Biochemist: The target is an Lrp/AsnC ligand binding domain-containing protein from Salibaculum, possibly just one domain of it: MKTCVFVQIRCRPGTTYRVADAIALKEIHSELYSTSGEWDLLMKLYVPEAADVGRYINENLLDIDGIERSLTTLTFKAF

The starting binder is a 125-residue nanobody: DVQLVESGGGLVNPGGSLRLSCAASGRTFSDSVFGWFRQAPGKEREFVVAILWGGATKDAVSLEGRFTISRDNAKNTVYLQINSLRPEDTAVYYCASVSFRGFGGFGREDFYDYWGQGTLVTVSS

The predicted pose of the binder on its target:
């Protein structure tokens, strides 16, 4: 069973499309959106059951230039 | 709606090069992913290459990098440069696009919402 996780991503000014490209090329997300407000992107993904969620997210985002910070939200139940 | 019109196909010799164009009209060009697909006689349509929102590209591994996609946002046009043409490259080439997709799958036909009618490339044997 995989864990559904949301990650909000803040990008340096001018980098959002390049960050979105980099995320899309990793093919780890199920959905990716640009958003208004203090966050620039919202990513939905499913983390493998055996993986540490925090490590999984960090390892996949670590090499993407342009990410200033991220916020990971775990989910428990979809209605 | 988005309309896509391919052009630039024709007859070419083996080893030659060809540049196809895909003129896009309608919705915002810069927010779209564009892809090129091709269909040889008697075969299923196959992925060639895509260009993403920020300009990054993804190509089909089997095509050995002979196909280069680019985009010109000022002209609302996508290009496919085909080098070192082989008879096996004979196919109808299709331009495809999607504007509002929150998931990946750039090599899948069902990822793209809009399709051109195609342009025929024939490589002589």
């Amino acid at each position: 069973m995989k864990t559904c996780v949301f990650v909000q991503i803040r990008c340096r000014p001018g980098t959002t499309y390049r960050v979105a490209d980099a995320i899309a090329l990793k093919e780890i997300h199920s959905e990716l959106y640009s958003t208004s407000g203090e966050w620039d992107l919202l990513m939905k993904l499913y983390v493998p059951e055996a993986a540490d969620v925090g490590r999984y997210i960090n390892e996949n985002l670590l090499d993407i230039d342009g990410i200033e910070r991220s916020l990971t939200t775990l989910t428990f139940k979809a209605f | 709606d988005v309309q896509l019109v391919e052009s630039g196909g024709g007859l070419v010799n083996p080893g030659g090069s060809l540049r196809l164009s895909c003129a896009a009209s309608g919705r915002t060009f810069s927010d779209s992913v564009f892809g090129w697909f091709r269909q040889a006689p008697g075969k299923e349509r196959e992925f060639v290459v895509a260009i993403l929102w920020g300009g990054a590209t993804k190509d089909a591994v089997s095509l050995e990098g002979r196909f280069t996609i680019s985009r010109d946002n000022a002209k609302n046009t996508v290009y496919l440069q085909i080098n070192s043409l082989r008879p096996e490259d004979t196919a109808v080439y299709y331009c495809a696009s999607v504007s509002f997709r929150g998931f990946g799958g750039f090599g899948r036909e069902d990822f793209y919402d809009y399709w051109g009618q195609g342009t025929l490339v024939t490589v002589s044997s």

Where do they meet?

Structural biologist: The site spans the target's helical residues Y17, R18, A20, D21, A24 and L25, loop residues E27 and H29, and strand residues S30, E31 and L32. Numbering runs sequentially along each chain, with no antibody scheme. All structures and outcomes here are computed, and only experiments could confirm them.

Biochemist: The first trial is L52P, in the nanobody's CDR2. The leucine rests against target D21 and L25. What happens?

Structural biologist: The variant is a much poorer predicted binder than the start, with no reliable placement on the target. Proline probably gives up the leucine's packing and constrains the backbone at the entrance to the loop.

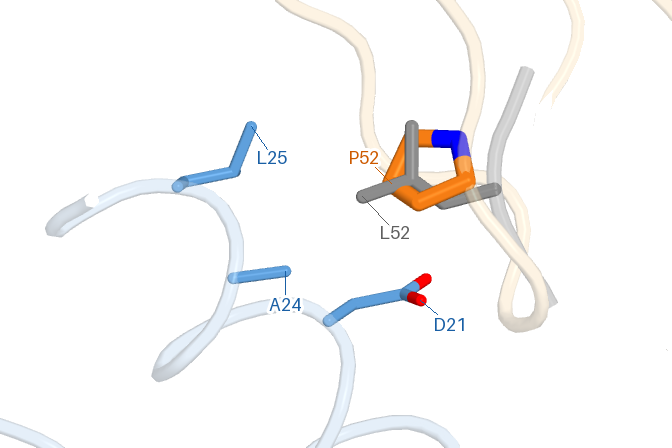
L52P beside target D21, A24 and L25, with the old side chain gray, the new one orange and target residues blue. In every panel, a dashed line is a polar contact in that particular model; the text goes by what most predictions agree on, which may be fewer bonds.

Biochemist: What about L52Y+F103L? That replaces the same leucine along with CDR3's F103, which grazes target H29, S30 and E31.

Structural biologist: It is a poorer predicted binder than the start. Y52 reaches target A24 as well as D21 and L25, while L103 skims only H29 and S30. Binder K58 loses target L25, and binder F106 loses A24. The tyrosine may crowd its neighbours, but the two changes cannot be separated.

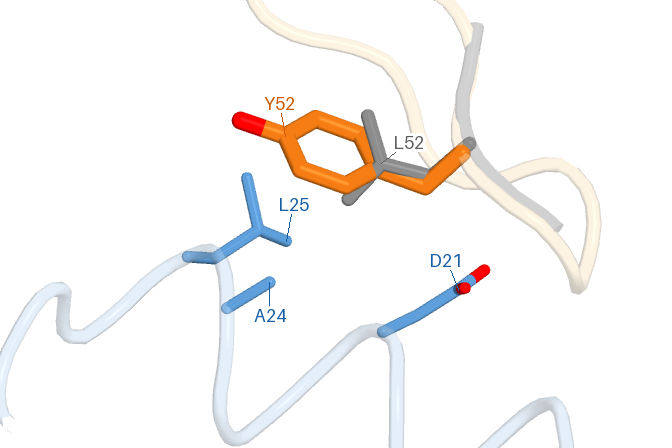
L52Y with target D21, A24 and L25.

Biochemist: And L52K+G54K? Binder G54 makes a backbone hydrogen bond to target D21.

Structural biologist: That gives a much poorer predicted binder, with no dependable pose. Lysines might seem to suit an aspartate, but two long, charged side chains may not fit where the loop meets the helix.

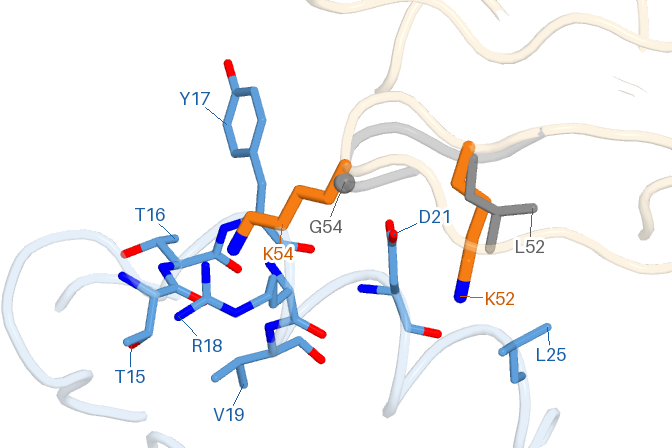
L52K+G54K laid onto the earlier pose, near target Y17, R18, D21 and L25.

Biochemist: Binder K58 lies against target L25. How does K58E fare?

Structural biologist: It is a poorer predicted binder than the start, and its placement is uncertain. Target E27 is nearby, so repulsion between the two acids is a plausible cause.

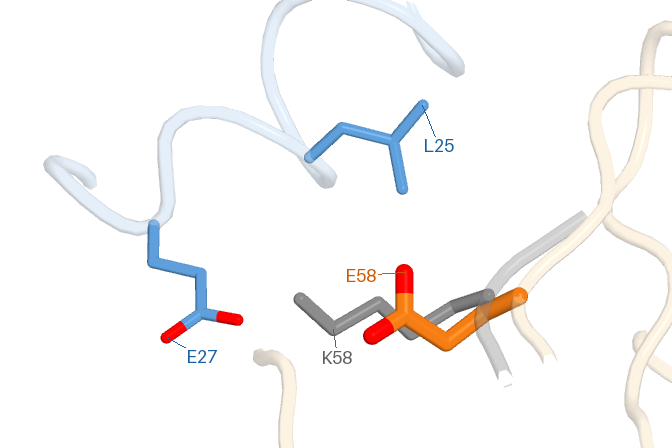
K58E with target L25 and E27.

Biochemist: G54M+K58M replaces both the glycine at target D21 and the lysine at target L25. What follows?

Structural biologist: A much poorer predicted binder, without a trustworthy pose, so the start remains the current lead. Bulk at 54 or lost charge at 58 could each contribute.

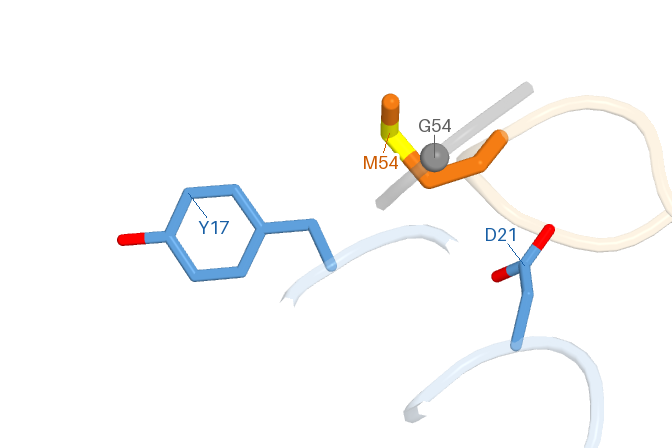
G54M with target Y17 and D21.

Biochemist: What about G54A alone, where the glycine offers just its backbone bond to target D21?

Structural biologist: This is a better predicted binder and becomes the current lead. A54 keeps the bond and nestles against target Y17, R18 and D21, so its methyl probably fills a small gap along the helix. Binder K58 also trades its contact with target L25 for a salt bridge to E27.

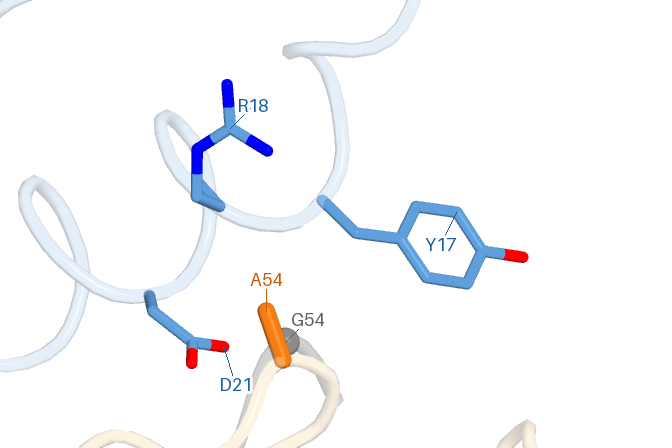
G54A with target Y17, R18 and D21.

Biochemist: In CDR3, G104 only brushes target H29. What does G104S do?

Structural biologist: It makes a better predicted binder and is carried forward with G54A. S104 lies against target H29, hydrogen bonds to that residue's backbone, and pairs backbone to backbone with target S30. These bonds plausibly outweigh two losses: binder D31's hydrogen bond to target Y17, and K58's salt bridge.

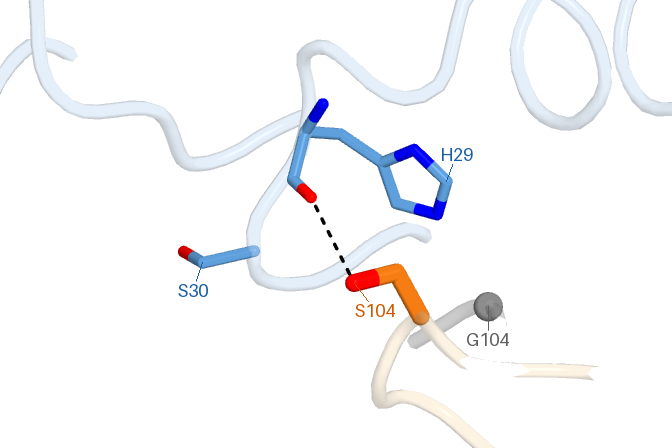
G104S with target H29 and S30.

Biochemist: Next is V33I+F100R. Binder V33, in CDR1, has no consistent target contact, while F100, in CDR3, leans on target Y33.

Structural biologist: The pair yields a better predicted binder and joins the current lead, though neither new residue touches the target steadily. Elsewhere, binder W53 gains packing with target A24 and L32, and K58 regains its bridge to E27. Binder A56 loses target L25, G102 loses its backbone bond to target L32, and S104 loses its hydrogen bond to H29. The loops may be settling differently, but neither change can take the credit alone.

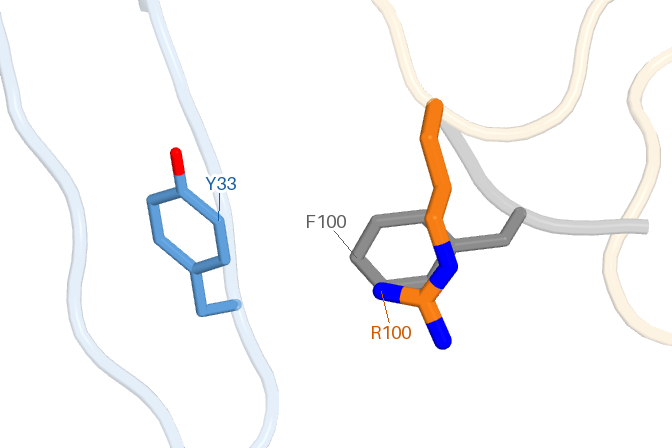
F100R with target Y33.

Biochemist: Binder G102 makes only glancing contact with target S30 and E31. What about G102Y?

Structural biologist: Predicted binding is essentially unchanged, and the current lead keeps its glycine. The tyrosine skims the same two residues, apparently finding nowhere to bury its ring.

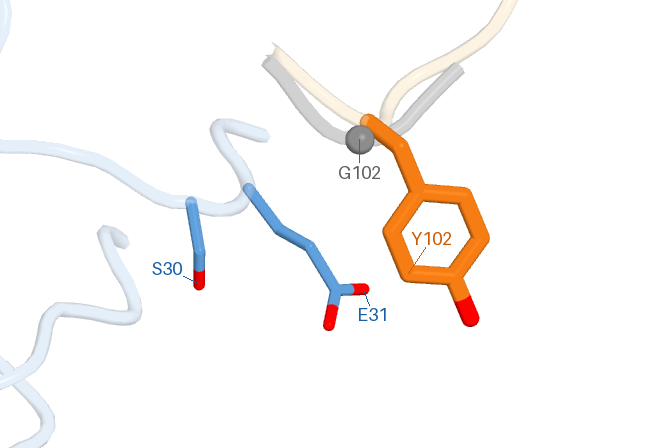
G102Y with target S30 and E31.

Biochemist: And T57V, in CDR2, where the threonine just reaches target L25?

Structural biologist: It is neither a better nor a poorer predicted binder, and is not kept. Valine stays equally marginal, although binder A56 picks up contact with target L25. The threonine's hydroxyl seems to matter little.

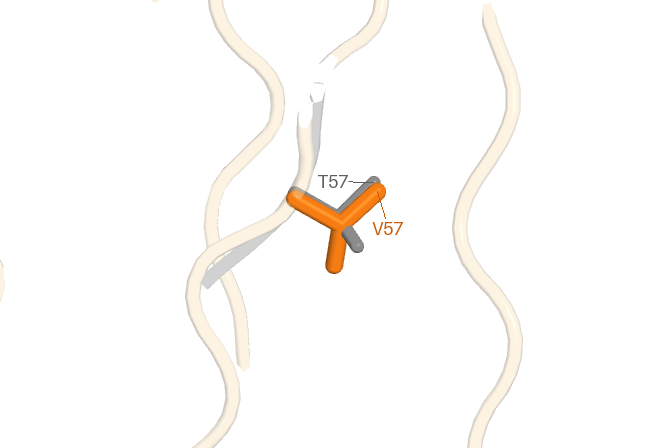
T57V, with no target residue close enough to be drawn.

Biochemist: Binder A54 now touches target Y17 and R18 and bonds to D21 through its backbone. What does A54L give?

Structural biologist: A much poorer predicted binder than the current lead, with no convincing placement. The space that takes a methyl is probably too tight for leucine, which also fits the paired trials with lysine or methionine here.

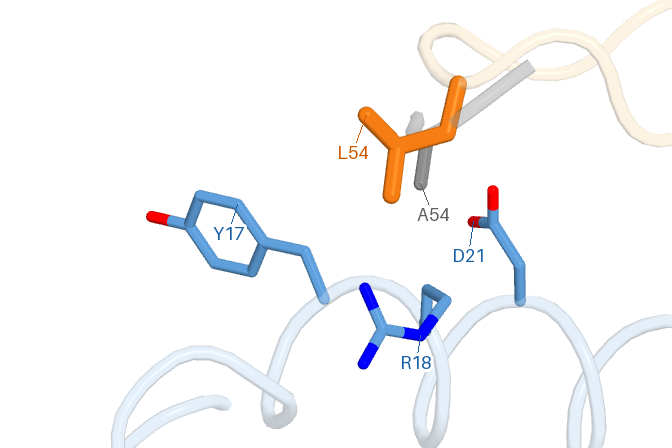
A54L with target Y17, R18 and D21.

Biochemist: How about A54G, at that same alanine?

Structural biologist: The reversal is a poorer predicted binder. Glycine retains the backbone bond to target D21 but loses Y17 and R18, supporting the idea that the methyl's packing is useful. Alanine stays.

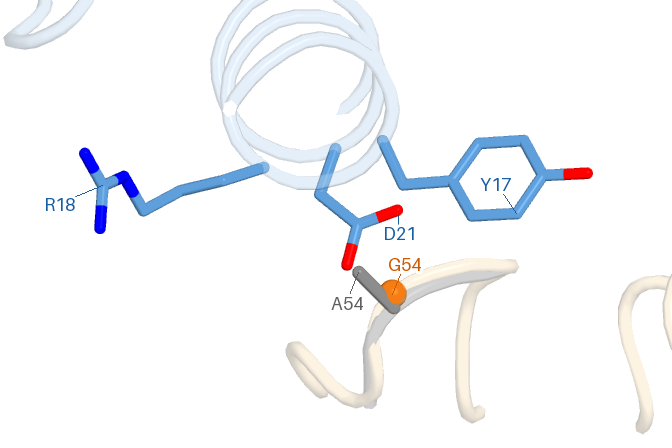
A54G with target Y17, R18 and D21.

Biochemist: Next door, binder W53 covers target A20, A24 and L32, with its backbone bonded to D21. What happens with W53H?

Structural biologist: It is a much poorer predicted binder. Histidine keeps the backbone bond but none of that packing. Binder K58 loses its salt bridge, and F103 shifts from target E27 and H29 to E31. New contacts from binder A56 to target L25 and binder G102 to target L32 do not compensate. The smaller, more polar ring likely cannot span the hydrophobic patch between helix and strand.

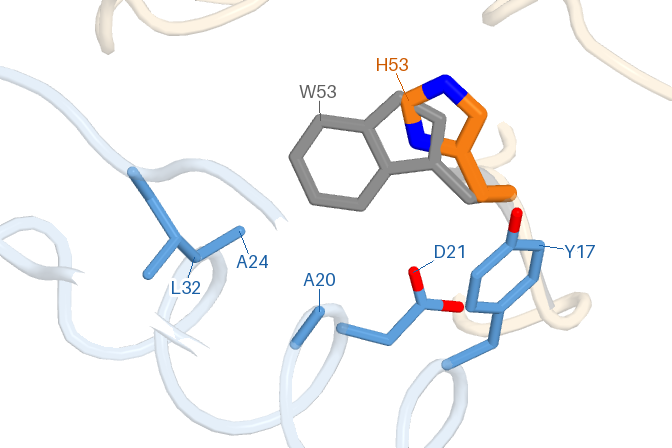
W53H with target Y17, A20, D21, A24 and L32.

Biochemist: Binder G55 also hydrogen bonds to target D21 through its backbone. What about G55P?

Structural biologist: The result is a poorer predicted binder. P55 hardly meets D21, and binder W53 loses target L32, though K58 gains contact with target L25. Proline has no backbone NH to offer a carboxylate, and its ring may also distort the turn.

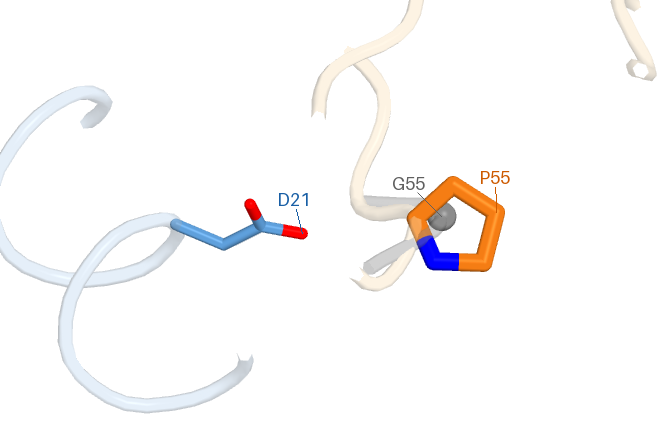
G55P with target D21.

Biochemist: Then G102F+F106G. Binder G102 sits at the fringe of target S30 and E31, while F106 presses against target A24, L25 and E27.

Structural biologist: Together they make a much poorer predicted binder. F102 packs against target E31, but G106 has no lasting contact. Binder W53 loses target L32, and F103 gains target A24 while losing its backbone bond to S30. Since tyrosine is tolerated at 102, removing the F106 ring is the likelier cause, though this trial does not isolate it.

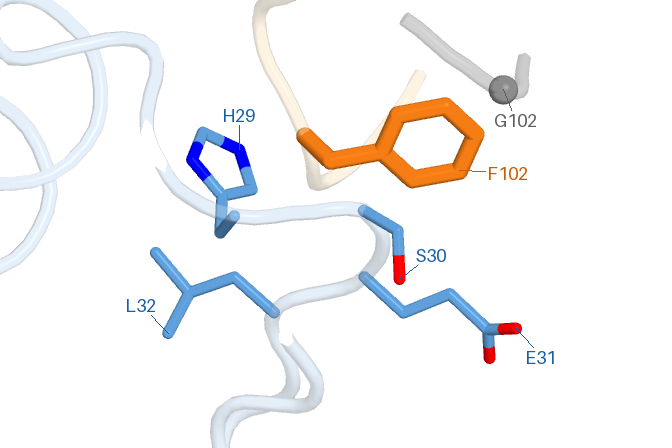
G102F, with the old binder laid onto the new pose, near target H29, S30, E31 and L32.

Biochemist: What of L52H+K58R? The leucine contacts target D21 and L25, and the lysine pairs with target E27.

Structural biologist: That variant is a much poorer predicted binder and cannot be placed with confidence. Arginine preserves the charge, so suspicion falls on the polar ring replacing leucine, but either change could be responsible.

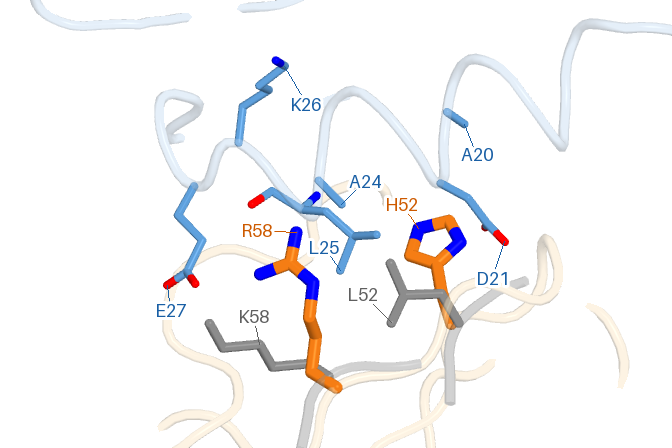
L52H+K58R laid onto the earlier pose, near target D21, A24, L25 and E27.

Biochemist: Binder A56 rests on target D21 and bonds to it through the backbone. How does A56S do?

Structural biologist: It comes out a poorer predicted binder. Serine keeps both contacts and adds another hydrogen bond to D21, while binder K58's salt bridge disappears. The extra bond may not repay that loss and the cost of stripping water from a hydroxyl.

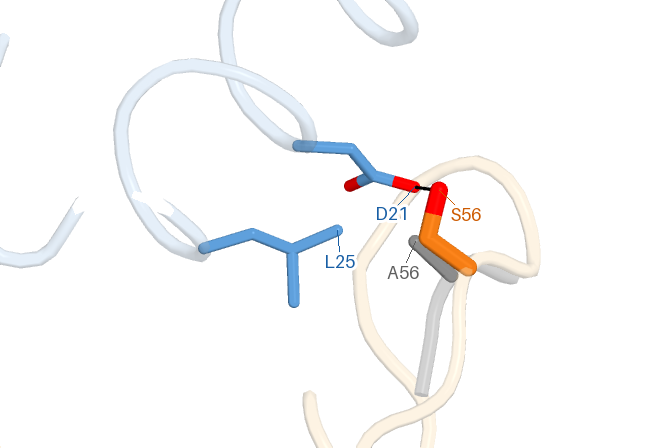
A56S with target D21 and L25.

Biochemist: And G55K, at the glycine whose backbone bonds to target D21?

Structural biologist: It is a poorer predicted binder than the current lead. The backbone bond survives, so the contacts do not explain the result. Taken with the proline trial, it suggests a turn geometry that glycine adopts most easily.

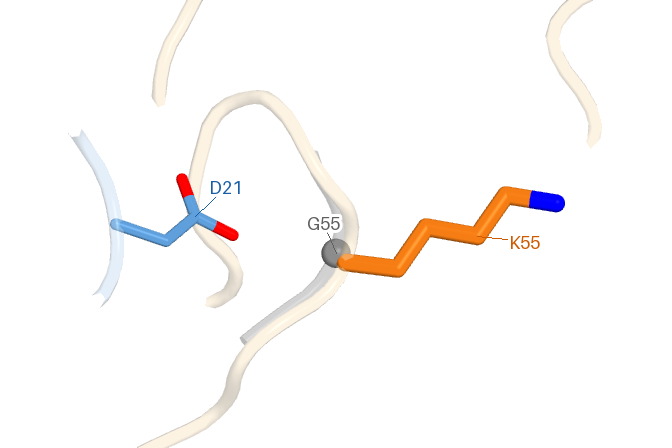
G55K with target D21.

Biochemist: Which design is best overall?

Structural biologist: The one carrying V33I+G54A+F100R+G104S. It is a much better predicted binder than the start, with a confidently modelled interface: DVQLVESGGGLVNPGGSLRLSCAASGRTFSDSIFGWFRQAPGKEREFVVAILWAGATKDAVSLEGRFTISRDNAKNTVYLQINSLRPEDTAVYYCASVSRRGFSGFGREDFYDYWGQGTLVTVSS

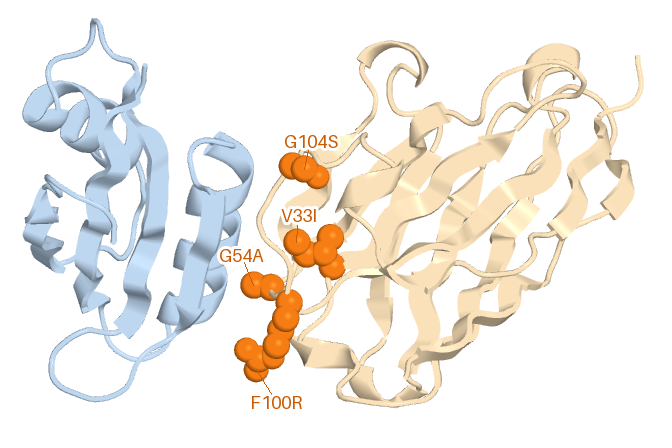
The whole final complex, with the target pale blue, the binder pale orange and side chains that differ from the start as orange spheres.

Biochemist: So what does this target want from a binder?

Structural biologist: The predictions favor a compact CDR2 turn whose backbone, from 53 through 56, hydrogen bonds to target D21. Within it, they favor tryptophan at 53 to cover target A20, A24 and L32, alanine at 54 against target Y17 and R18, glycine at 55 and alanine at 56. On either side, binder L52 supplies aliphatic packing against target D21 and L25, and binder K58 offers a positive charge to target E27.

In CDR3, the favored design uses two aromatic rings: F103 against target E27 and H29, with a backbone bond to S30, and F106 against target A24, L25 and E27. A small polar serine is favored at binder position 104, and I33 and R100 are supported only as a pair. The changes tried singly at the peripheral positions 57 and 102 make little difference.

The predictions argue against proline at 52 or 55, bulky residues at 54, lysine at 55, serine at 56, an acid at 58, and shrinking W53 or, probably, F106. An added contact is no guarantee of better predicted binding when it comes at the expense of others.